Target, a bacterial DUF3842 family protein (possibly one domain of it): METRKKQTICVVDGQGGGIGAVVIKKLKDRFGEDVEIIALGTNAIATAQMLKSRANKGASGTNAIIQTVKKADVIIGPVGIIIPHAMMGEVTGPMAEAISLSDARKVLLPLSQENIDIVGVAGLPLPMLVDELMASHLSFIETQ

Starting binder, a nanobody numbered sequentially rather than by an antibody scheme: EVQLVESGGGLVQAGGSLRLSCVASGIDINDDLMAWYRQPPGNERDWVATIFDGYIQYADSVKGRFTVSRDNAKNTLYLQMNSLEPEDTATYYCWDIIEDIWGQGTLVTVSS

Co-folded model of the target and the binder:
């Protein structure tokens, strides 16, 4: 019988869902069943890829993302998830707005196909960014 | 049963070109995050390139000289290496990042 509230982590991704899938795999390795992981795809292919990495639940599309991120404790994904029209247009304005307005802590990977430079960010390869995420950016997650 | 197999390595003179192949069996790599790494003799593995969502990150030391591509029909990832330098001498590995599977590597030797 569990005596603590499980935190909910929403992993948001689009296109092929590969960034989200790697993140979910590492979250499961670190936290196991101590957290609930919800895969939120901008499209069904992304969601399916993320579910293969053992997310607890998955849903696709703008309205599912809008409703689900309201309940999240943490939102993780590439920075494009808060940029309207990112990911070949798959990130809608209402979706980006809902993610940004959520009370969840946003932990964003600086990987974007957009014409954006982020000052102060080293151009690290994806595996190193995921390692840094796991090592240094999730200490606030409670697993008691 | 599940493998990544690199090929195409060999001996080449500085300034030359090689194309490496990474053929997958037992898994479908067509939408996976894939990477190329290399291990120079007596050194640790160094990152070379990552491919995701049709975009490619390259290490600064190889930008403009190396190109990653994939052939989905053949379940194969490629590394085209041009303008090779002696410093590119290494065993080259492909990695399926999602499945965490490495190939056995292919040796590239670039002579002066």
């Amino acid at each position: 019988m569990e005596t603590r509230k499980k935190q909910t982590i929403c992993v948001v991704d689009g296109q092929g869902g590969g960034i989200g899938a790697v993140v979910i795999k590492k979250l499961k390795d670190r936290f196991g069943e101590d957290v609930e992981i919800i895969a939120l795809g901008t499209n069904a292919i992304a969601t399916a890829q993320m579910l293969k990495s053992r997310a607890n639940k998955g849903a696709s599309g703008t309205n599912a993302i809008i409703q689900t991120v309201k309940k999240a404790d943490v939102i993780i994904g590439p920075v494009g998830i808060i940029i309207p029209h990112a990911m070949m247009g798959e990130v809608t304005g209402p979706m980006a707005e809902a993610i940004s307005l959520s009370d969840a802590r946003k932990v964003l990977l600086p990987l974007s196909q957009e014409n954006i430079d982020i000052v102060g960010v080293a151009g690290l390869p994806l595996p190193m960014l995921v390692d840094e995420l796991m090592a240094s950016h999730l200490s606030f997650i409670e697993t008691q | 049963e599940v493998q990544l197999v690199e090929s195409g390595g060999g001996l080449v003179q500085a300034g030359g070109s090689l194309r490496l192949s990474c053929v997958a069996s037992g898994i479908d790599i067509n939408d996976d995050l894939m990477a190329w790494y290399r291990q120079p003799p007596g050194n640790e593995r160094d990152w070379v390139a990552t491919i995701f969502d049709g975009y490619i990150q390259y290490a600064d030391s190889v930008k403009g000289r190396f190109t990653v591509s994939r052939d989905n029909a053949k379940n194969t990832l490629y590394l085209q290496m041009n303008s090779l330098e002696p410093e590119d001498t290494a065993t080259y590995y492909c990695w399926d990042i999602i499945e965490d599977i490495w190939g056995q590597g292919t040796l590239v030797t670039v002579s002066s």

The site combines helical target residues, including G18, I19, V22, Q49, L126 and P127, with loops around Q15 and Q113. At the start, binder L33 (CDR1) and I97 and I98 (CDR3) gather around target V22, while CDR2 reaches the loops. All structures and binding outcomes here are computed, and none has been measured. Replacements are always in the binder, and each is made in the reference, the best design so far.

## Design 1

If I97L and I98D go into CDR3, is the complex more or less stable?

Prediction: Much less stable. I97 touches target V22 and P127, but L97 keeps only P127. D98 loses isoleucine's contacts with target A21 and V22, and the pose shifts. A charge probably suits this nonpolar patch poorly, though either replacement could be responsible.

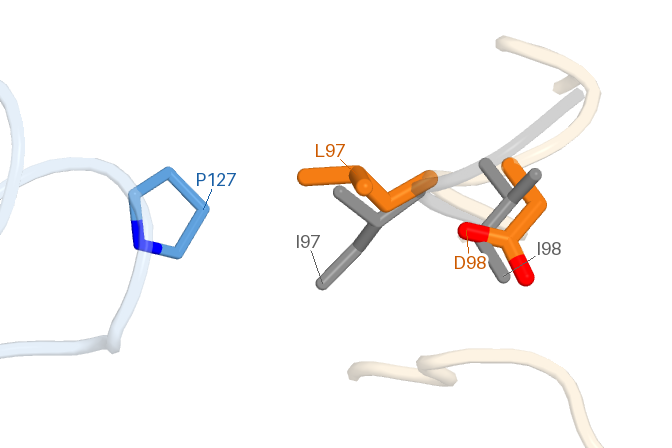
I97L and I98D near target P127, with the old binder laid onto the new pose (old side chains gray, new orange, target residues blue). Here and below, any dashes link polar atoms that lie close in one sampled model; the text follows the consensus of the predictions, so the two can differ.

## Design 2

Are L33N in CDR1 and D53L in CDR2 worth keeping?

Prediction: No, binding declines sharply. In the reference, L33 rests on target G18, V22 and L126, while D53 touches target Q15 and hydrogen-bonds to the G16 backbone. The variant cannot be placed reliably, perhaps because each position receives the opposite polarity.

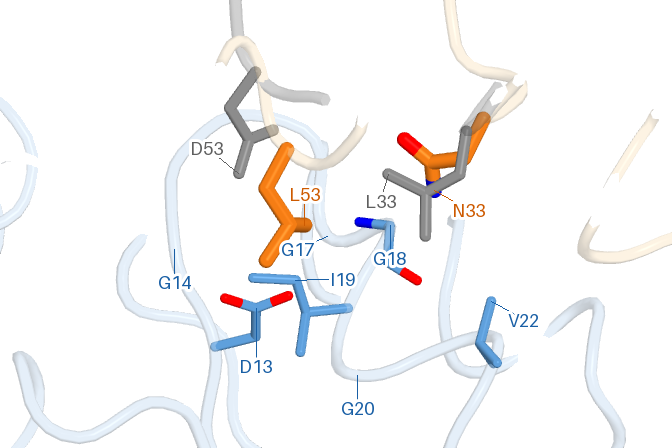
L33N and D53L laid onto the earlier pose, near target G17, G18, I19 and V22.

## Design 3

State whether F52V with Q57E, both in CDR2, is favourable or unfavourable.

Prediction: Favourable. The smaller V52 keeps phenylalanine's contact with target I19 and adds G18. E57 stays against target P125 and bonded to the L126 backbone, trading a backbone hydrogen bond at L124 for packing on L126. The pair may seat CDR2 more snugly, and both carry into the new reference.

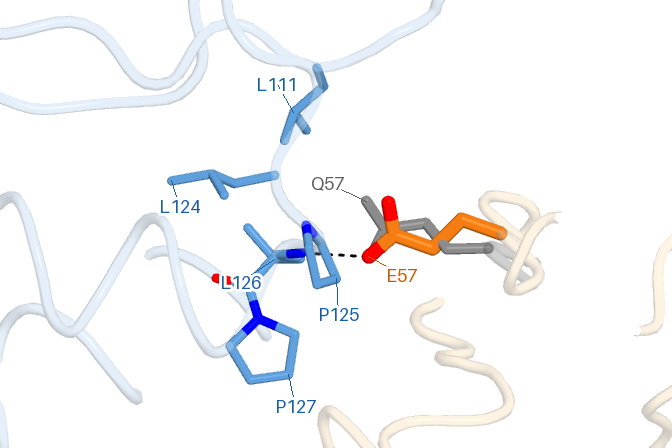
Q57E beside target L124, P125 and L126.

## Design 4

Is binding lost with D31A and L33F in CDR1?

Prediction: Yes, it declines. D31 only grazes the target, and A31 makes no lasting contact. F33 keeps target L126 but exchanges V22 for G18 and I19, both of which binder V52 loses as the pose shifts. The ring may be crowding its neighbour.

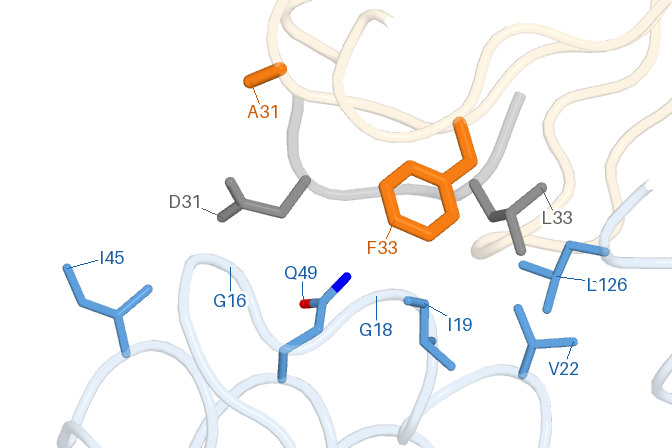
D31A and L33F near target G18, I19, V22, Q49 and L126.

## Design 5

Describe the binding consequence of V52I with I98L.

Prediction: Decline. I52 gives up target G18 for L126, and L98 keeps target A21 and V22 but loses K25. Both remain nonpolar, so shape is the likelier problem.

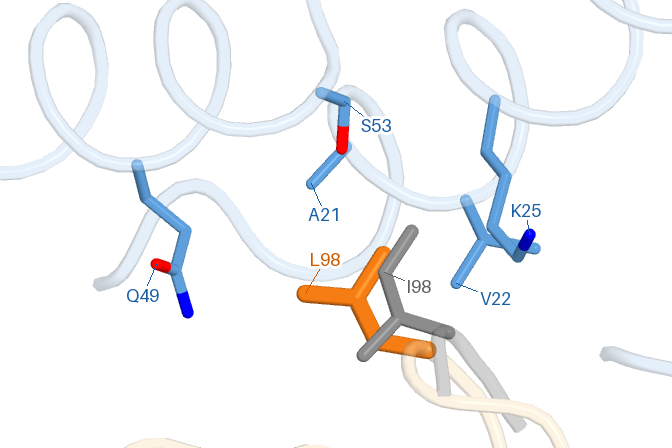
I98L beside target A21, V22 and K25.

## Design 6

Would L33I and E57F make the complex more or less stable?

Prediction: Much less stable, with no trustworthy pose. Phenylalanine cannot reproduce the side-chain hydrogen bond from E57 to the target L126 backbone, and isoleucine may fit target V22 and L126 less well than leucine. Their effects cannot be separated.

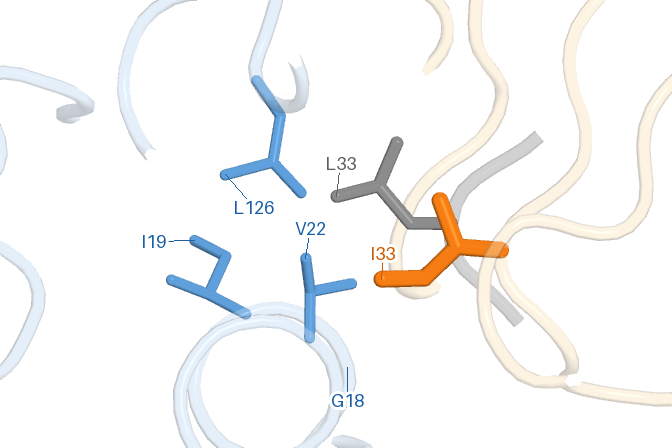
L33I near target G18, I19, V22 and L126.

## Design 7

Is I29V in CDR1 worth adopting?

Prediction: No, binding declines. Neither residue holds a contact with the target, yet the hydrogen bond from binder D32 to target Q49 disappears and the D31 backbone bonds there instead. The effect is presumably indirect, perhaps through loop shape.

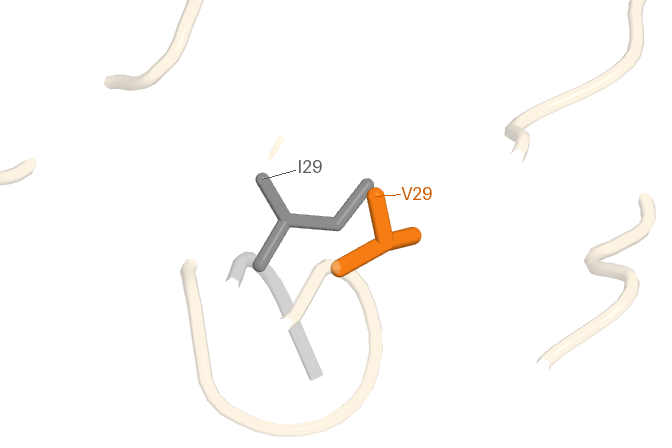
I29V, with no target residue close enough to draw.

## Design 8

Is D28T in CDR1, together with D53S, favourable or unfavourable?

Prediction: Unfavourable. Position 28 stays off the interface. S53 still touches target Q15 but loses the hydrogen bond to the G16 backbone, possibly because serine is too short.

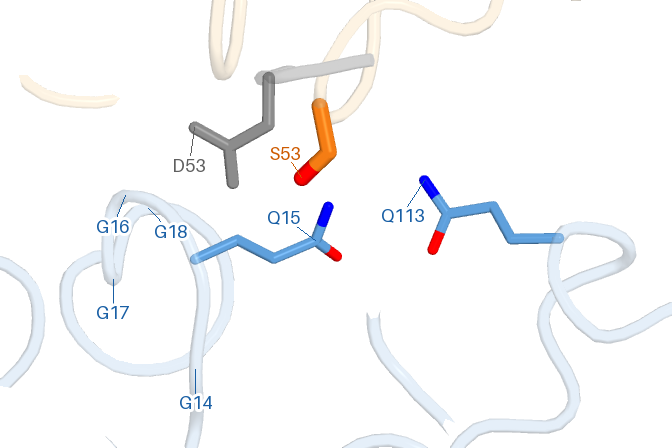
D53S beside target Q15, G16 and G17.

## Design 9

Does D32E in CDR1 cost any binding?

Prediction: Yes, binding declines. D32 hydrogen-bonds to target Q49, whereas E32 merely brushes it. The charge is unchanged, so the extra length probably fits less well.

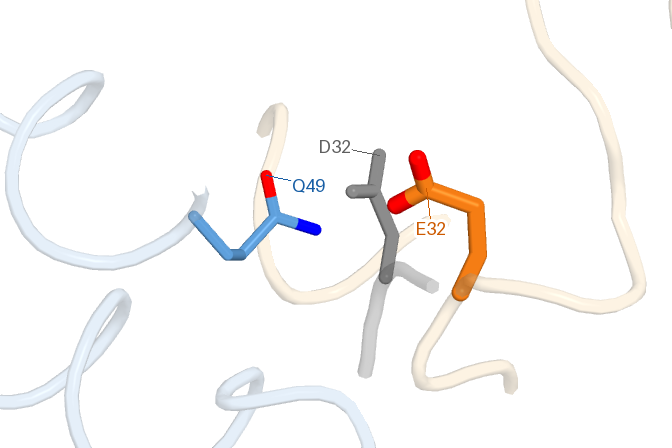
D32E beside target Q49.

## Design 10

Give a verdict on the effect of Y55S in CDR2 with W95Y in CDR3.

Prediction: Decline. Y55 lies against target L111 and Q113, and serine reaches neither. Position 95 only skims target P127 before and after, making the lost ring at 55 the likelier cause. A new salt bridge from binder D100 to target K26 does not compensate.

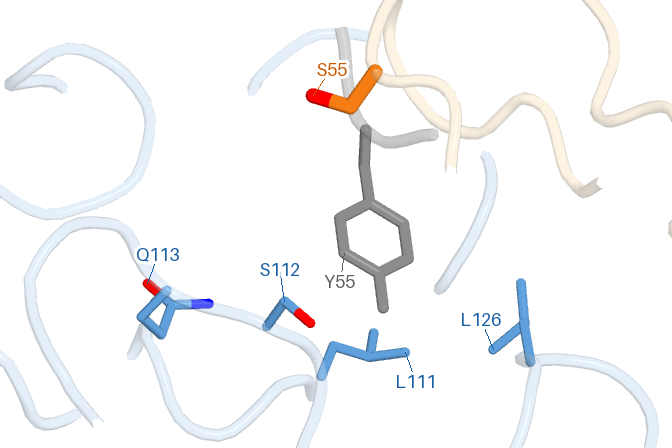
Y55S near target L111, S112, Q113 and L126.

## Design 11

With D53G, is the complex more or less stable?

Prediction: Much less stable. Glycine loses both the packing on target Q15 and the hydrogen bond to the G16 backbone, and it may loosen CDR2. This single replacement shows that position 53 matters in its own right, plausibly because aspartate can accept hydrogen bonds from the glycine-rich target loop.

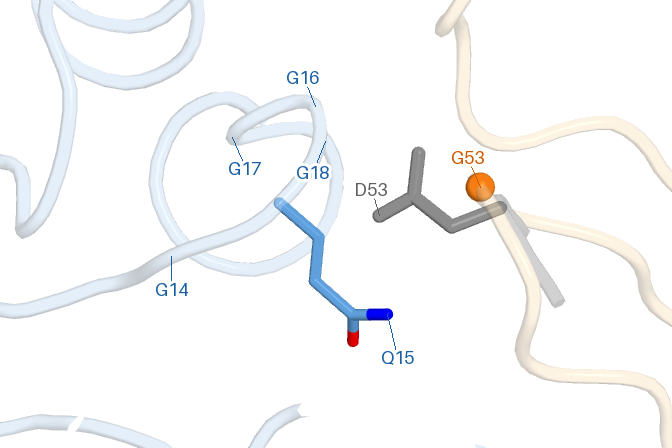
D53G beside target Q15, G16, G17 and G18.

## Design 12

Is E99D in CDR3 worth keeping?

Prediction: No, binding declines. E99 has no stable partner, while D99 forms a salt bridge with target K25. However, binder L33 loses target V22, T50 loses target P127, and D32 loses target Q49. These changes may outweigh the new charge pair.

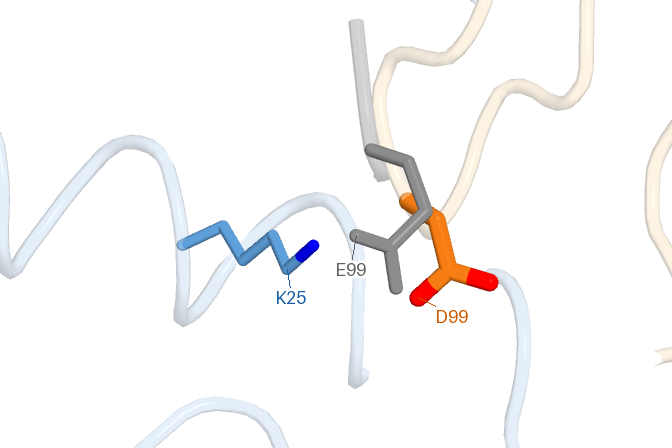
E99D beside target K25.

## Design 13

State whether L33D is favourable or unfavourable.

Prediction: Strongly unfavourable. Leucine packs against target V22 and L126, but with aspartate no dependable pose emerges. Stripping water from a charge to bury it among nonpolar side chains is costly, which probably explains why this replacement alone does so much damage.

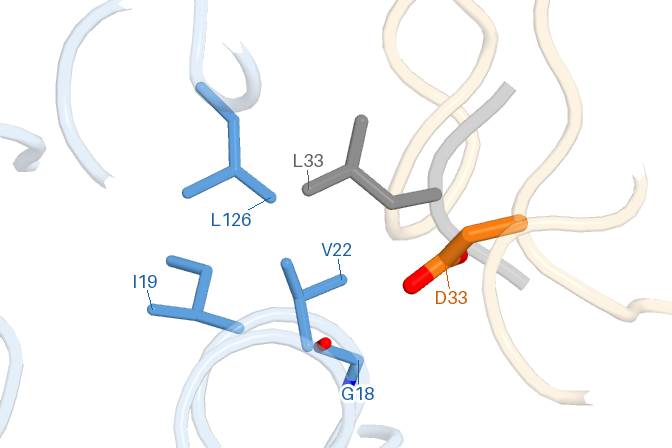
L33D near target G18, I19, V22 and L126.

## Design 14

Is binding lost with D31N?

Prediction: No, it is gained. D31 sits loosely near target G16, G18, I45 and Q49. N31 packs on G16 and hydrogen-bonds to Q49 through its own backbone. Removing the charge while keeping the shape may permit a closer approach. This design becomes the reference.

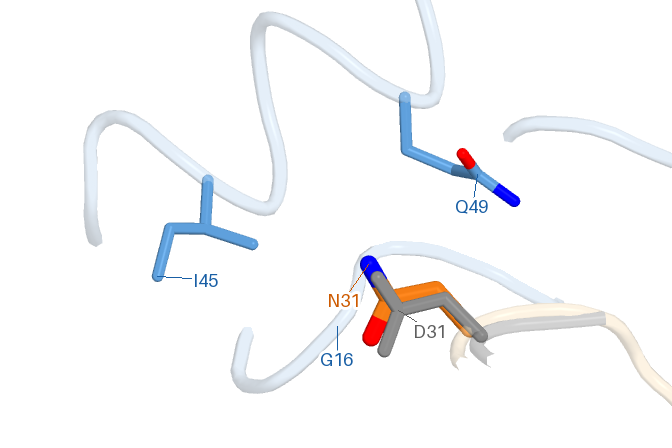
D31N beside target G16, I45 and Q49.

## Design 15

Briefly describe the binding consequence of N31V with V52L.

Prediction: Steep decline. V31 keeps the backbone bond to target Q49 but loses G16. L52 keeps target I19 but loses G18, and binder Y55 comes away from target L111 and L126. Like the phenylalanine and isoleucine results, this suggests limited room at 52, although position 31 may share the blame.

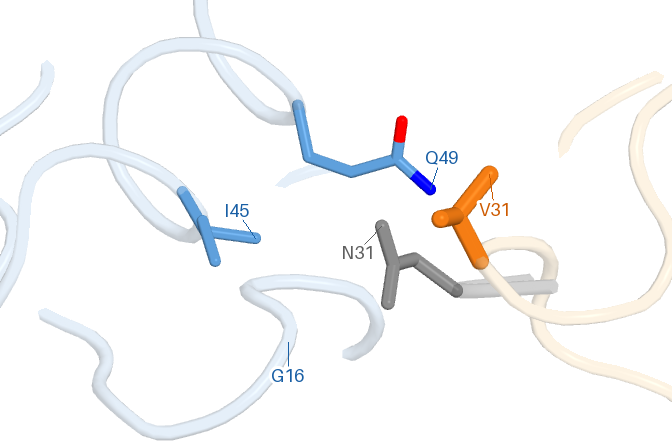
N31V near target G16, I45 and Q49.

## Design 16

If G54T goes into CDR2 and I97Y into CDR3, is the complex more or less stable?

Prediction: More stable. Y97 retains isoleucine's contacts with target V22 and P127, extends to K26, V130 and D131, and hydrogen-bonds to D131. Position 54 still only grazes target Q15. Binder D53 now bonds to the target G17 backbone, while N31 and D32 lose their hydrogen bonds to target Q49. Tyrosine's reach is the likelier source of the gain, though it is not tested alone. Both replacements enter the reference.

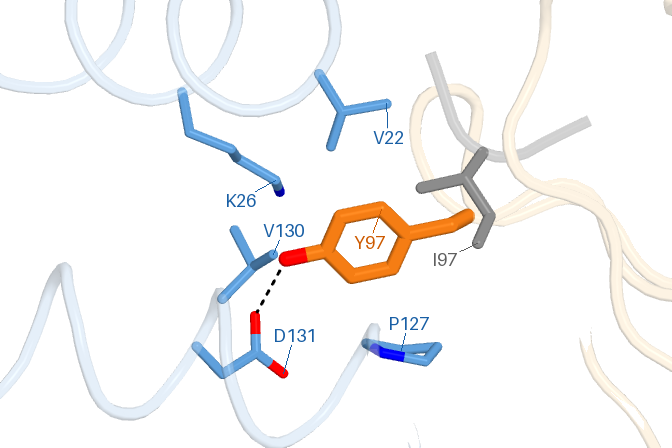
I97Y among target V22, K26, P127, V130 and D131.

## Design 17

Would L33T, with T50V in CDR2, be worth adopting?

Prediction: No, binding declines sharply. Position 50 touches target P127 either way. T33 keeps target V22 and gains a hydrogen bond to the G18 backbone, but loses L126 and P127. The new bond probably cannot make up for leucine's packing.

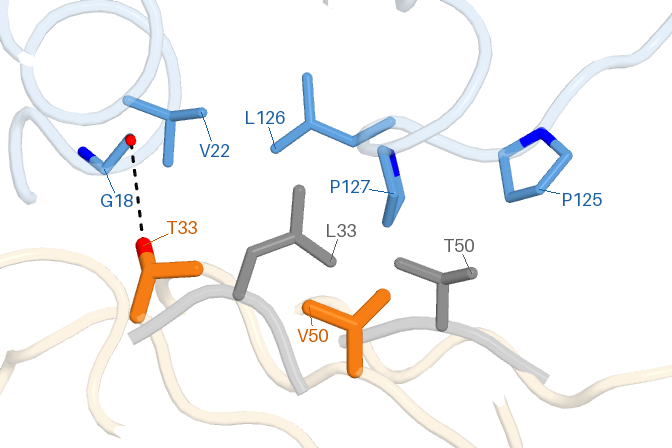
L33T and T50V near target G18, V22, L126 and P127.

## Design 18

Is L33N with E57Q favourable or unfavourable?

Prediction: Strongly unfavourable. N33 retains only target V22, losing L126 and P127. Q57 regains the backbone hydrogen bond at target L124 but stops packing on L126, as does binder Y55. Thinner coverage of L126 is a plausible cause.

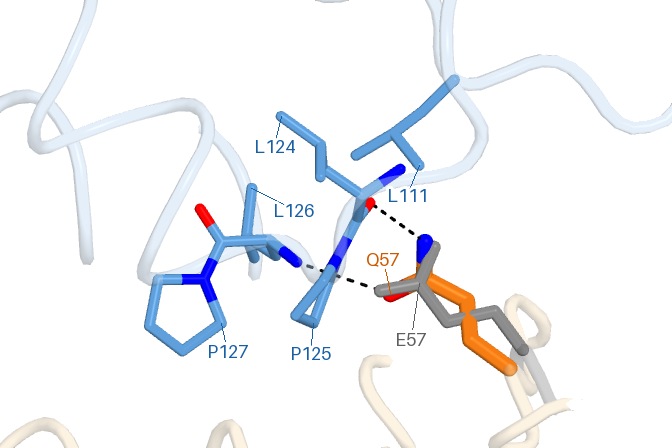
E57Q beside target L124, P125 and L126.

## What the target wants

The best overall is design 16, which carries D31N, F52V, G54T, Q57E and I97Y. It has a confidently modelled interface and is predicted to bind far better than the start.

Its sequence: EVQLVESGGGLVQAGGSLRLSCVASGIDINNDLMAWYRQPPGNERDWVATIVDTYIEYADSVKGRFTVSRDNAKNTLYLQMNSLEPEDTATYYCWDYIEDIWGQGTLVTVSS

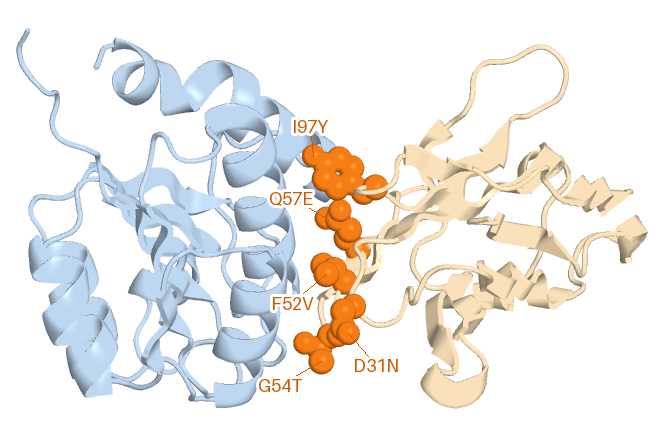
The final complex, with the target pale blue, the binder pale orange and side chains that differ from the start as orange spheres.

The predictions favour nonpolar cover over target V22, L126 and P127. Leucine at binder position 33 is central, since every design replacing it fares worse. Tyrosine at 97 extends that cover and supplies a hydroxyl for target D131, while isoleucine at 98 lies against target V22 and K25.

In CDR2, they favour a compact valine at 52, aspartate at 53 for the target's glycine-rich backbone, tyrosine at 55 along target L111 to Q113, and glutamate at 57 by the target L126 backbone. In CDR1, neutral asparagine is preferred at 31, near target Q49. Several of these preferences rest on paired replacements and remain tentative.

The predictions argue against charge or polarity at 33, extra bulk at 52, and smaller side chains at 53 or 55. They also caution against giving up nonpolar packing for a single new salt bridge or hydrogen bond, and against assuming that a conservative replacement such as I29V or D32E is harmless.